# Reading a nanobody interface, side chain by side chain

The target is a META domain-containing protein from Flavobacterium: MKKLIVLFILVLISSCKSGKPAEPQFTKTGALDGNWVLEFVSGGDMQTLYPGNAPTLFVDLKQNRASGKNGCNNYSGPITVVGNRLNFSENMISTKMFCPGEGEKTYMNAIQKVNAFDIGTDGKLVLISGDIVVMRFVKN

The starting nanobody, numbered sequentially along its chain: QVQLQESGGGLVQAGGSLRLSCAVSGITFRELTMYWYRQAPGKQRELVAIIFSDGRAFYADSAKGRFTISRDNTKNTVYLQMDNLKPEDTAVYYCNAERGGDSYWGQGTQVTVSS

Folding the sequences together gives this model.
């Protein structure tokens, strides 16, 4: 009984270790999941764009969807995540409240430029186009 | 006590180059994400570049192709190499790091680009 259990455990350990691809060197995909608050966006000053509450991003990796506030309206839609690559669908939808200023437009344009993400040792999420920082978030 | 100290600023003609340094003490440097910011008179402080602890670098759009951020973990120093400088690059340049919700800033170094 104990010898069969030990043999079974050894086989599982060997199989799991030898065939598994390494995690991405720059990011851990699971760390993207959860709630984020915008602190930087390319194309404008945060205080001017979002004098009230900053925009938010909720990432649901189980459903491959993102949602949140874009400075005014609620938005949601599909995302694609493979390693450190991230794309927001062109099919992102939002509520249609009228909102003065450039905040909503700036946010929604920014997420469409994103093609990658990374998380630094300070825990901040950067959303990237090539090597250009498009947006940066802090964990909520 | 954490200290960030910038150096290497100065007056340079348009098209010229400068290399900024930021020496870091009082904190484990090799694990930090480091930032360069700049602030022109009467303007908001703006992000210039980011370097992660593993050396990967990201740039604000205004800096792409002209500026290079780098780090030397043996000297606890982050650098900003600025090439093809333009008058609109005139600003005070700051290095920055964040850890555990605390934000650490240097005193800044002036860069002035004459036409």
């Amino acid at each position: 009984m104990k010898k069969l259990i030990v043999l079974f455990i050894l086989v599982l350990i060997s199989s799991c270790k030898s065939g598994k691809p390494a995690e991405p060197q720059f990011t851990k995909t699971g760390a993207l999941d959860g709630n984020w608050v915008l602190e930087f966006v390319s194309g404008g000053d945060m205080q001017t764009l979002y004098p009230g509450n900053a925009p938010t991003l909720f990432v649901d990796l189980k459903q491959n969807r993102a949602s949140g506030k874009n400075g005014c309206n609620n938005y949601s839609g599909p995302i694609t995540v493979v390693g450190n690559r991230l794309n927001f669908s062109e099919n992102m939808i939002s509520t249609k409240m009228f909102c003065p200023g450039e905040g909503e437009k700036t946010y929604m344009n920014a997420i469409q430029k994103v093609n990658a993400f990374d998380i630094g040792t300070d825990g901040k999420l950067v959303l990237i186009s090539g090597d250009i920082v498009v947006m940066r978030f802090v964990k909520n | 006590q954490v200290q960030l100290q910038e150096s290497g600023g100065g007056l340079v003609q348009a098209g010229g180059s400068l290399r900024l340094s930021c020496a870091v003490s009082g904190i484990t440097f090799r694990e930090l994400t480091m930032y360069w910011y700049r602030q022109a008179p009467g303007k908001q402080r703006e992000l210039v570049a980011i370097i992660f602890s593993d050396g990967r670098a990201f740039y604000a759009d205004s800096a792409k192709g002209r500026f290079t951020i780098s780090r030397d973990n043996t000297k606890n120093t982050v650098y900003l190499q600025m090439d093809n400088l333009k008058p609109e690059d005139t600003a005070v340049y700051y290095c920055n790091a964040e850890r555990g919700g605390d934000s650490y800033w240097g005193q800044g170094t002036q860069v002035t680009v004459s036409s």

Every structure and binding outcome here is a computer prediction, not a measurement.

## The CDR3 and CDR2 loops

Problem: What does Gly101Ser do in the binder's CDR3?

Solution: Predicted affinity is much lower, and no reliable binding pose emerges. Gly101 has no steady contact with the target, so lost contacts cannot explain this. The loop may need a backbone shape that glycine adopts more easily.

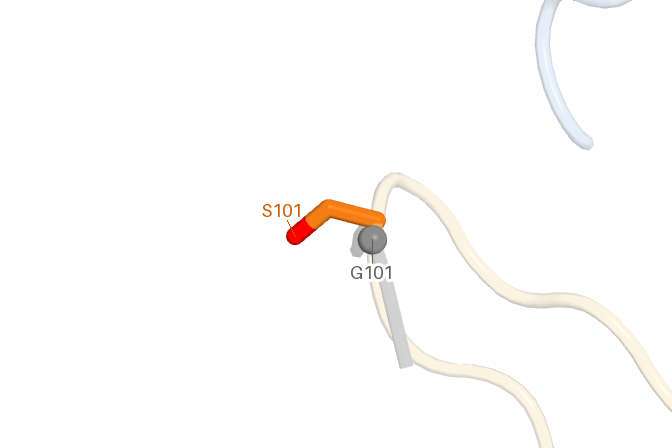
Gly101Ser, with no target residue near enough to draw; close-ups show old side chains in gray, new ones in orange and target residues in blue. In every panel, a dashed line is a polar contact in that particular model; the text follows the consensus of the predictions, so the two can differ.

Problem: How do Asp54Ser, Arg56Gly and Tyr59Gly fare together in CDR2?

Solution: The mutant has much lower predicted affinity and no convincing pose. In the working design, Asp54 makes no lasting contact, Arg56 forms a salt bridge with target Asp118, and Tyr59 pairs its backbone with target Asp131 and Val133. Two glycines could loosen this stretch, but no single edit can be blamed.

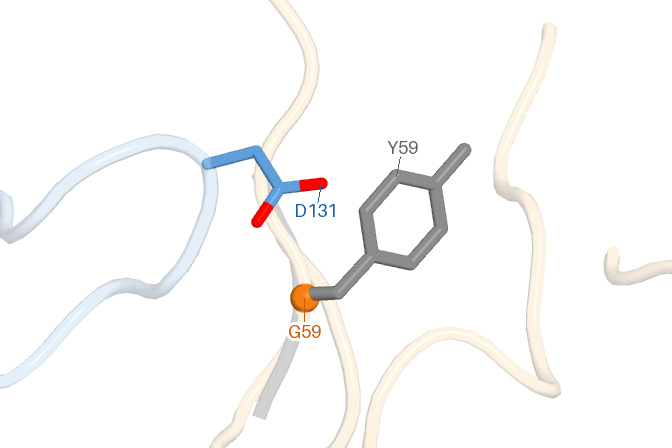
Tyr59Gly beside target Asp131.

Problem: What about reversing a CDR2 charge with Asp54Arg?

Solution: Predicted affinity is higher, and this becomes the working design. Where aspartate had no steady partner, arginine lies against target Gln25 and forms a salt bridge with Asp118. A long, positive side chain plausibly suits this acidic spot. Binder Phe58 also gains contact with target Val126.

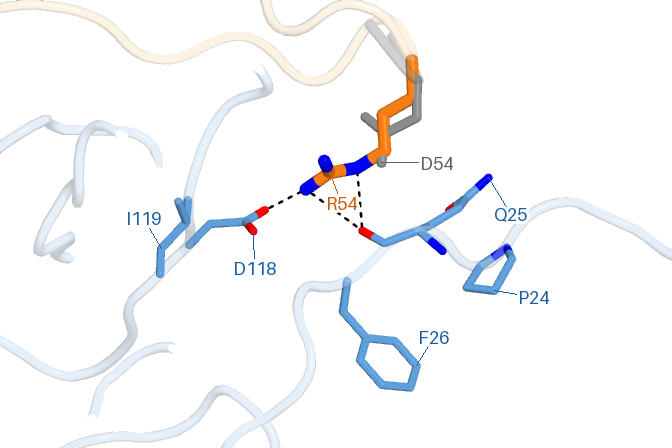
Asp54Arg with target Gln25, Phe26 and Asp118.

Problem: What happens when Ala57Trp adds bulk to CDR2?

Solution: Predicted affinity is much lower. Alanine only grazes target Asp131, while tryptophan presses against it, and binder Arg54 gains a hydrogen bond to the backbone of target Ile119. However, binder Thr33 loses both backbone-mediated hydrogen bonds with target Thr121. The ring may nudge CDR1 off its seat.

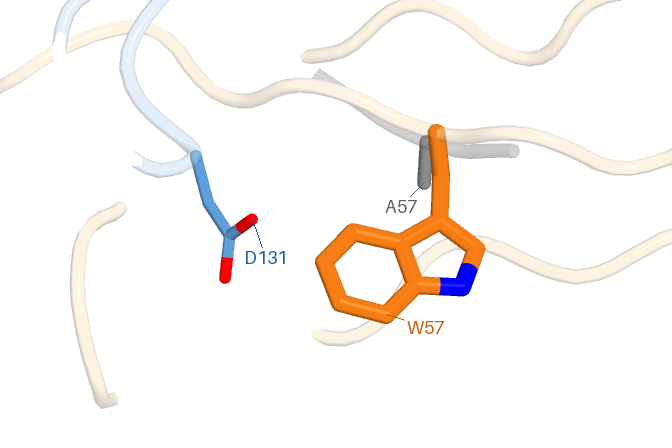
Ala57Trp next to target Asp131.

Problem: How does Arg54Lys, another positive side chain, compare?

Solution: This mutant's predicted affinity is lower. Lysine keeps neither the contact with target Gln25 nor the salt bridge with Asp118, and the pose shifts. Charge alone seems insufficient, perhaps because arginine's longer reach and flat tip matter.

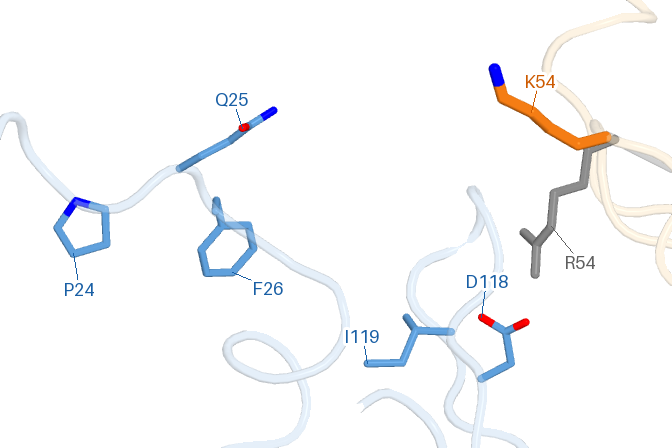
Arg54Lys with target Gln25, Phe26 and Asp118.

Problem: What comes of combining Phe52Leu, Arg54Asn and, in CDR3, Glu98Ser?

Solution: Predicted affinity is higher, so all three edits enter the working design. Leu52 touches only target Asp118, where phenylalanine also covered Ile119, Gly120 and Val126. Asn54 gives up arginine's contacts and just brushes target Lys28. Ser98 rests against target Asp122, in place of glutamate's salt bridge with Lys124.

Binder Leu47 and Ile50 gain contacts with target Val133 and Val126, respectively, though binder Phe58 loses Val126 and Arg56 ends up near the like-charged target Lys28. Smaller side chains may let the surfaces settle together, but the credit belongs to the whole set.

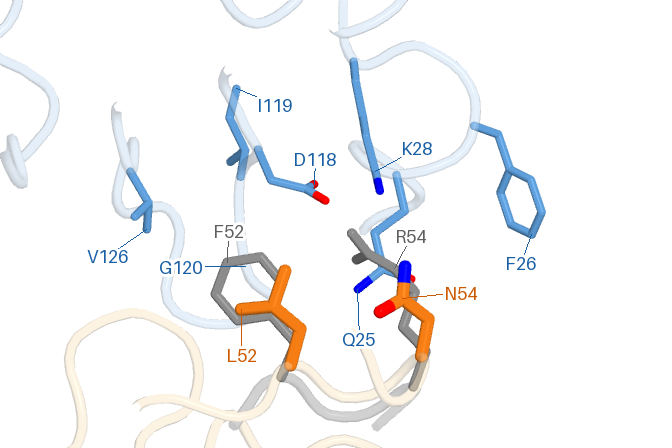
Phe52Leu and Arg54Asn with target Gln25, Lys28, Asp118 and Gly120.

## The sheet face of the nanobody

Problem: How does the binder respond to Tyr35Arg, Ile50Phe and Arg99Gln?

Solution: Much lower predicted affinity results, with a different pose. Tyr35 hydrogen-bonds to target Asp122 and leans on Arg136, whereas Arg35 pairs with Asp118. Position 50 moves from target Val126 and Val133 to Asp118 and Ile128. Position 99 trades faint contact with target Thr121 and Asp122 for faint contact with Gln25. The new partners apparently fail to compensate.

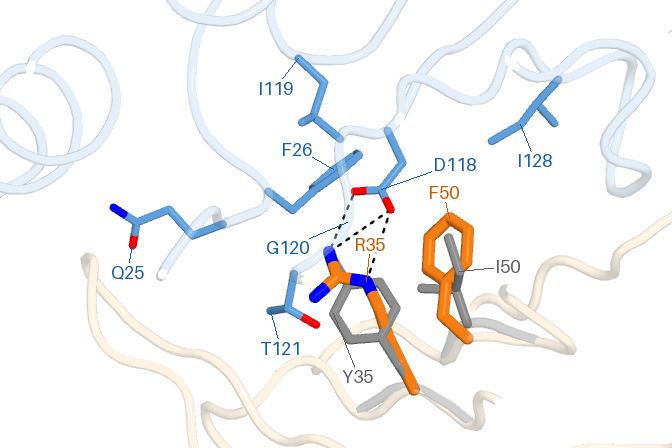
Tyr35Arg and Ile50Phe, with the old binder laid onto the new pose, near target Asp118, Thr121 and Ile128.

Problem: What does removing a hydroxyl with Tyr35Phe do?

Solution: Predicted affinity is much lower, with no dependable pose. Phenylalanine retains the ring that lay against target Arg136 but cannot hydrogen-bond to Asp122. That bond is probably an anchor.

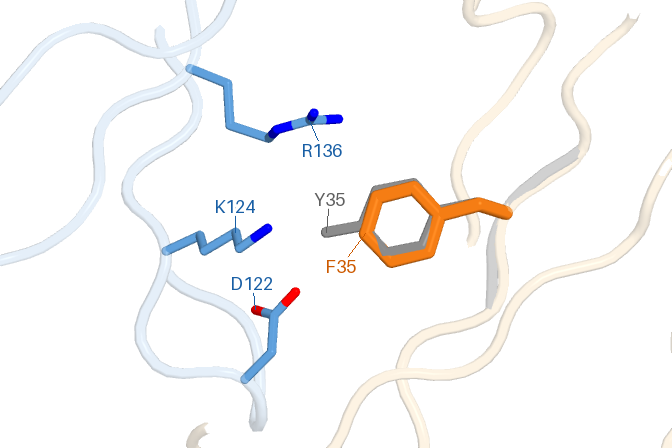
Tyr35Phe laid onto the earlier pose, with target Asp122, Lys124 and Arg136.

Problem: What does adding a hydroxyl with Phe58Tyr do?

Solution: Predicted affinity is higher, and Tyr58 joins the working design. The ring keeps its contacts with target Asp118, Ile128, Asp131 and Val133, and adds a hydrogen bond to Asp118. Binder Asn54 and Arg56 now both hydrogen-bond to the backbone of target Gln25, Leu52 reaches target Gly120, and Arg56 no longer crowds target Lys28. Tyrosine seems to suit a site that is part greasy, part acidic.

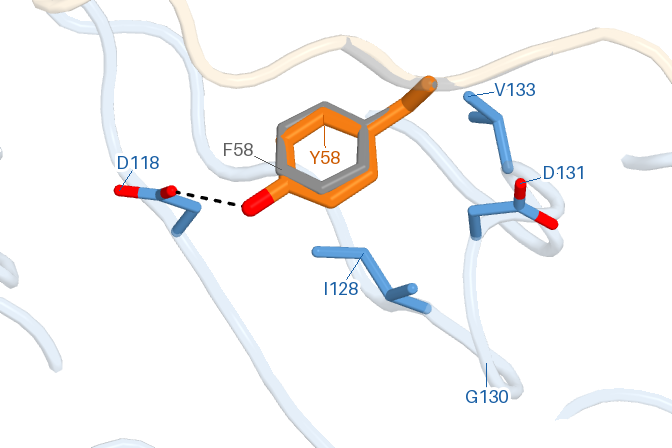
Phe58Tyr, with the old binder laid onto the new pose, among target Asp118, Ile128, Asp131 and Val133.

## CDR1 and the CDR2 strand

Problem: Next door, what is the effect of Tyr59Leu?

Solution: Predicted affinity is about the same, so the working design stands. Leucine preserves the backbone hydrogen bonds with target Asp131 and Val133, which need no aromatic ring. Three contacts disappear at little apparent cost: binder Arg56 with target Gln25, Tyr58 with Val133, and Lys64's salt bridge with Asp131.

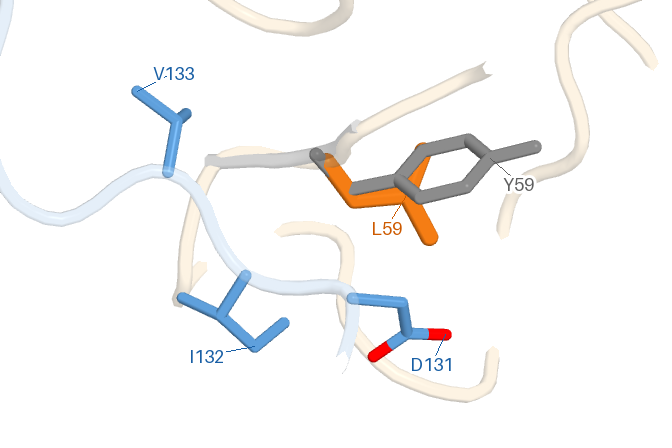
Tyr59Leu alongside target Asp131, Ile132 and Val133.

Problem: What does Leu32Tyr change in CDR1?

Solution: Little changes in predicted affinity, and the edit is not kept. Both side chains only skim target Thr121, so the ring has little to engage. Binder Asn54 picks up a contact with target Pro24, without evident benefit.

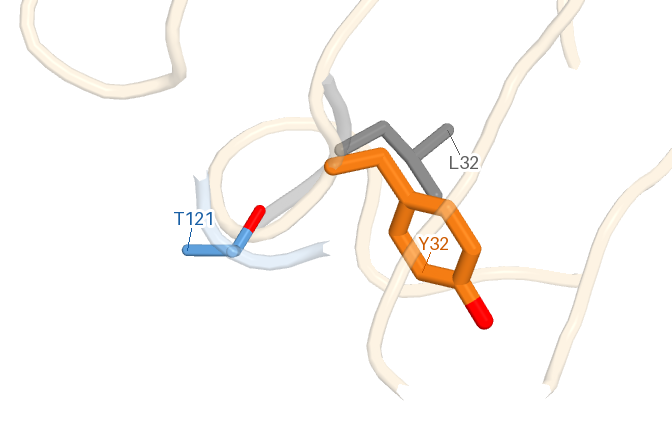
Leu32Tyr near target Thr121.

Problem: How do Thr33His, Arg56Leu and Tyr58Trp work together?

Solution: They give much lower predicted affinity and no trustworthy pose. Thr33 normally hydrogen-bonds to target Thr121 through both backbone and side chain, and touches Asp122. Arg56 and Tyr58 both bond to target Asp118. Larger rings and a nonpolar leucine could disrupt both sites, though their separate effects are unknown.

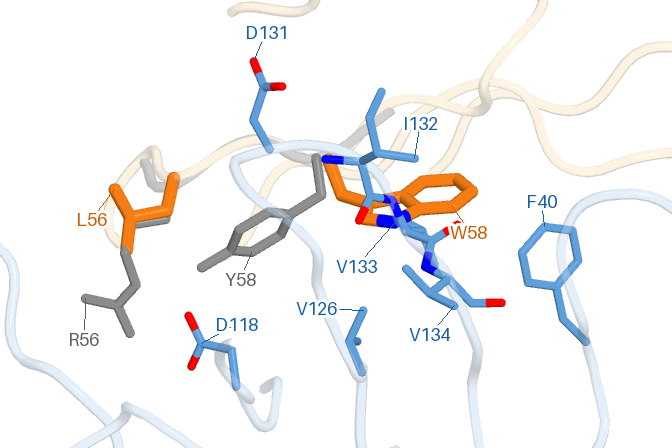
Tyr58Trp and Arg56Leu laid onto the earlier pose, with target Asp118, Val126, Asp131 and Val133.

Problem: What about Glu31Val, Tyr59Thr and Arg99Tyr?

Solution: Predicted affinity holds roughly level, and none is carried forward. Val31 keeps the backbone hydrogen bond to target Thr121, and Thr59 keeps those to Asp131 and Val133. Tyr99 rests on target Thr121, which arginine hardly reached. Binder Tyr58 loses contact with target Val133, and Lys64 its salt bridge. The intact backbone bonds may explain the tolerance.

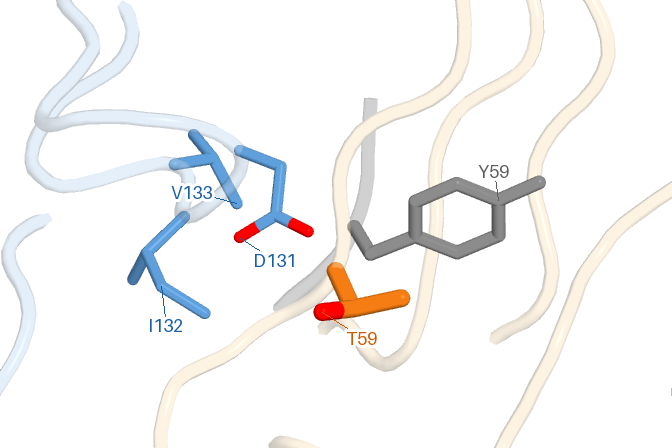
Tyr59Thr alongside target Asp131, Ile132 and Val133.

Problem: What does a positive charge from Tyr59Arg bring?

Solution: The mutant roughly matches the working design in predicted affinity and does not replace it. Arginine retains the backbone pairing, touches target Ile132 and forms a salt bridge with Asp131. Binder Lys64 loses its own bridge to that aspartate, and Arg56 its bond to target Gln25, so gains and losses may cancel.

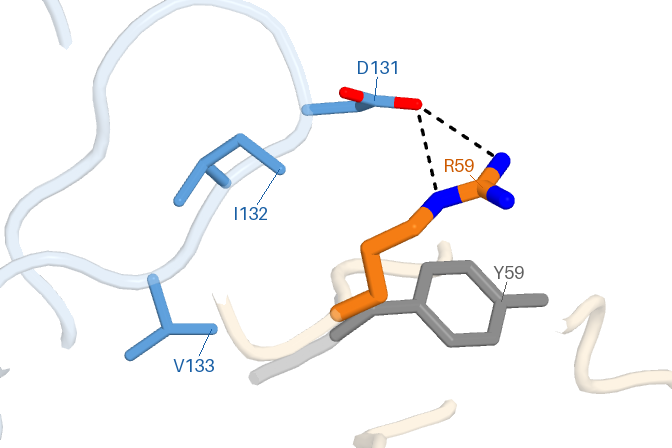
Tyr59Arg alongside target Asp131, Ile132 and Val133.

## CDR2 and the target's Asp118 and Val133

Problem: What happens with Arg56Ile alone?

Solution: Predicted affinity is lower. Arginine bonds to the backbone of target Gln25, lies against Phe26 and forms a salt bridge with Asp118. Isoleucine only brushes Asp118, and binder Asn54 also lets go of Gln25. A short, nonpolar side chain seems unable to link these target segments.

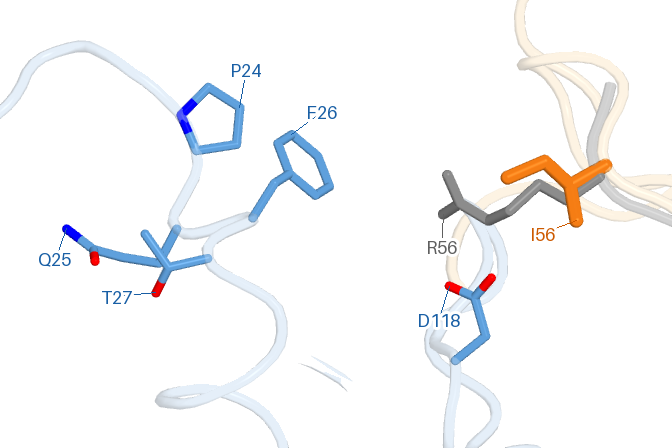
Arg56Ile with target Gln25, Phe26 and Asp118.

Problem: How does Ile50Lys fare?

Solution: No credible pose is found, and predicted affinity is much lower. Ile50 sits against target Val133. Lysine would put a charge on that hydrophobic patch, near target Lys124 and Arg136, which is probably costly.

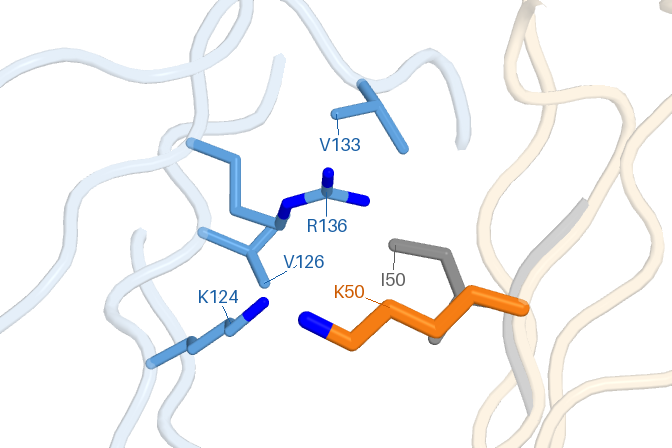
Ile50Lys laid onto the earlier pose, with target Lys124, Val126, Val133 and Arg136.

Problem: What follows from Arg56Glu with Ser98Lys and Gly100Leu in CDR3?

Solution: Predicted affinity is much lower, and the pose is uncertain. Glu56 would face the like-charged target Asp118. Lys98 enlarges the residue resting on target Asp122, and Leu100 replaces a glycine whose backbone bonds to that of target Thr121. Repulsion, crowding or loop strain could each contribute.

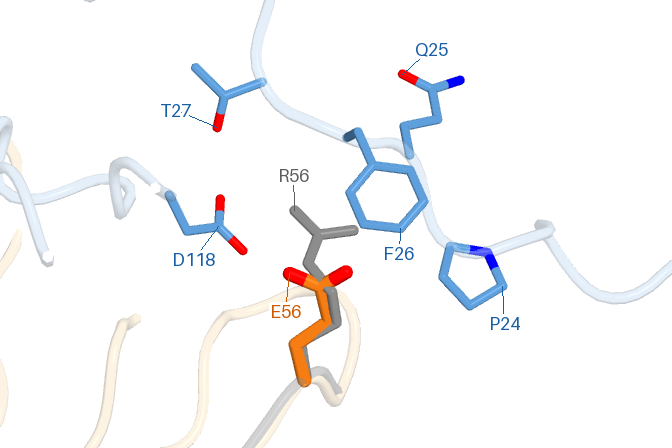
Arg56Glu laid onto the earlier pose, with target Gln25, Phe26 and Asp118.

Problem: What is the effect of Tyr59Ile?

Solution: This mutant has much lower predicted affinity. Its backbone still bonds to target Val133 but no longer to Asp131, and binder Lys64 loses its salt bridge. That bridge also vanishes with the tolerated leucine, threonine and arginine, so the missing backbone bond is the likelier cause. Why isoleucine breaks it while the similarly branched threonine does not is unclear.

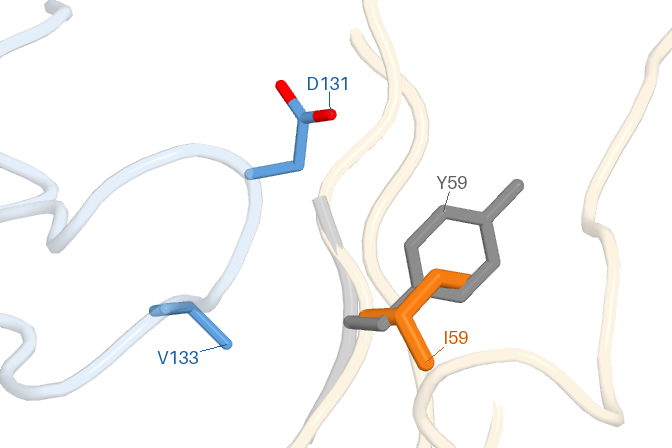
Tyr59Ile beside target Asp131 and Val133.

## The whole interface

The best design carries Phe52Leu, Asp54Asn, Phe58Tyr and Glu98Ser. Its modelled interface is confident, and its predicted affinity is much higher than the starting nanobody's.

Its sequence is: QVQLQESGGGLVQAGGSLRLSCAVSGITFRELTMYWYRQAPGKQRELVAIILSNGRAYYADSAKGRFTISRDNTKNTVYLQMDNLKPEDTAVYYCNASRGGDSYWGQGTQVTVSS

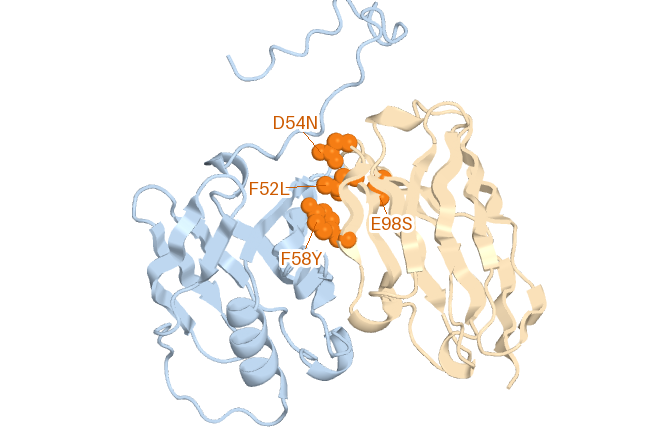
The final complex, with the target pale blue, the binder pale orange and side chains that differ from the start as orange spheres.

The predictions favor polar anchors around a hydrophobic patch. Target Asp118 is well served by binder Arg56 and Tyr58, while Asp122 calls for the hydroxyl of Tyr35. Target Thr121 takes hydrogen bonds from binder Thr33 and the backbones of residues 31 and 100. Target Val133 suits nonpolar partners such as binder Leu47 and Ile50. Leu52, Asn54 and Ser98 are favored as a set.

Binder position 59 accepts varied side chains, apparently provided its backbone stays paired with both target Asp131 and Val133. The predictions argue against isoleucine there or at binder position 56, phenylalanine at 35, lysine at 50 or 54, tryptophan at 57, and serine in place of Gly101.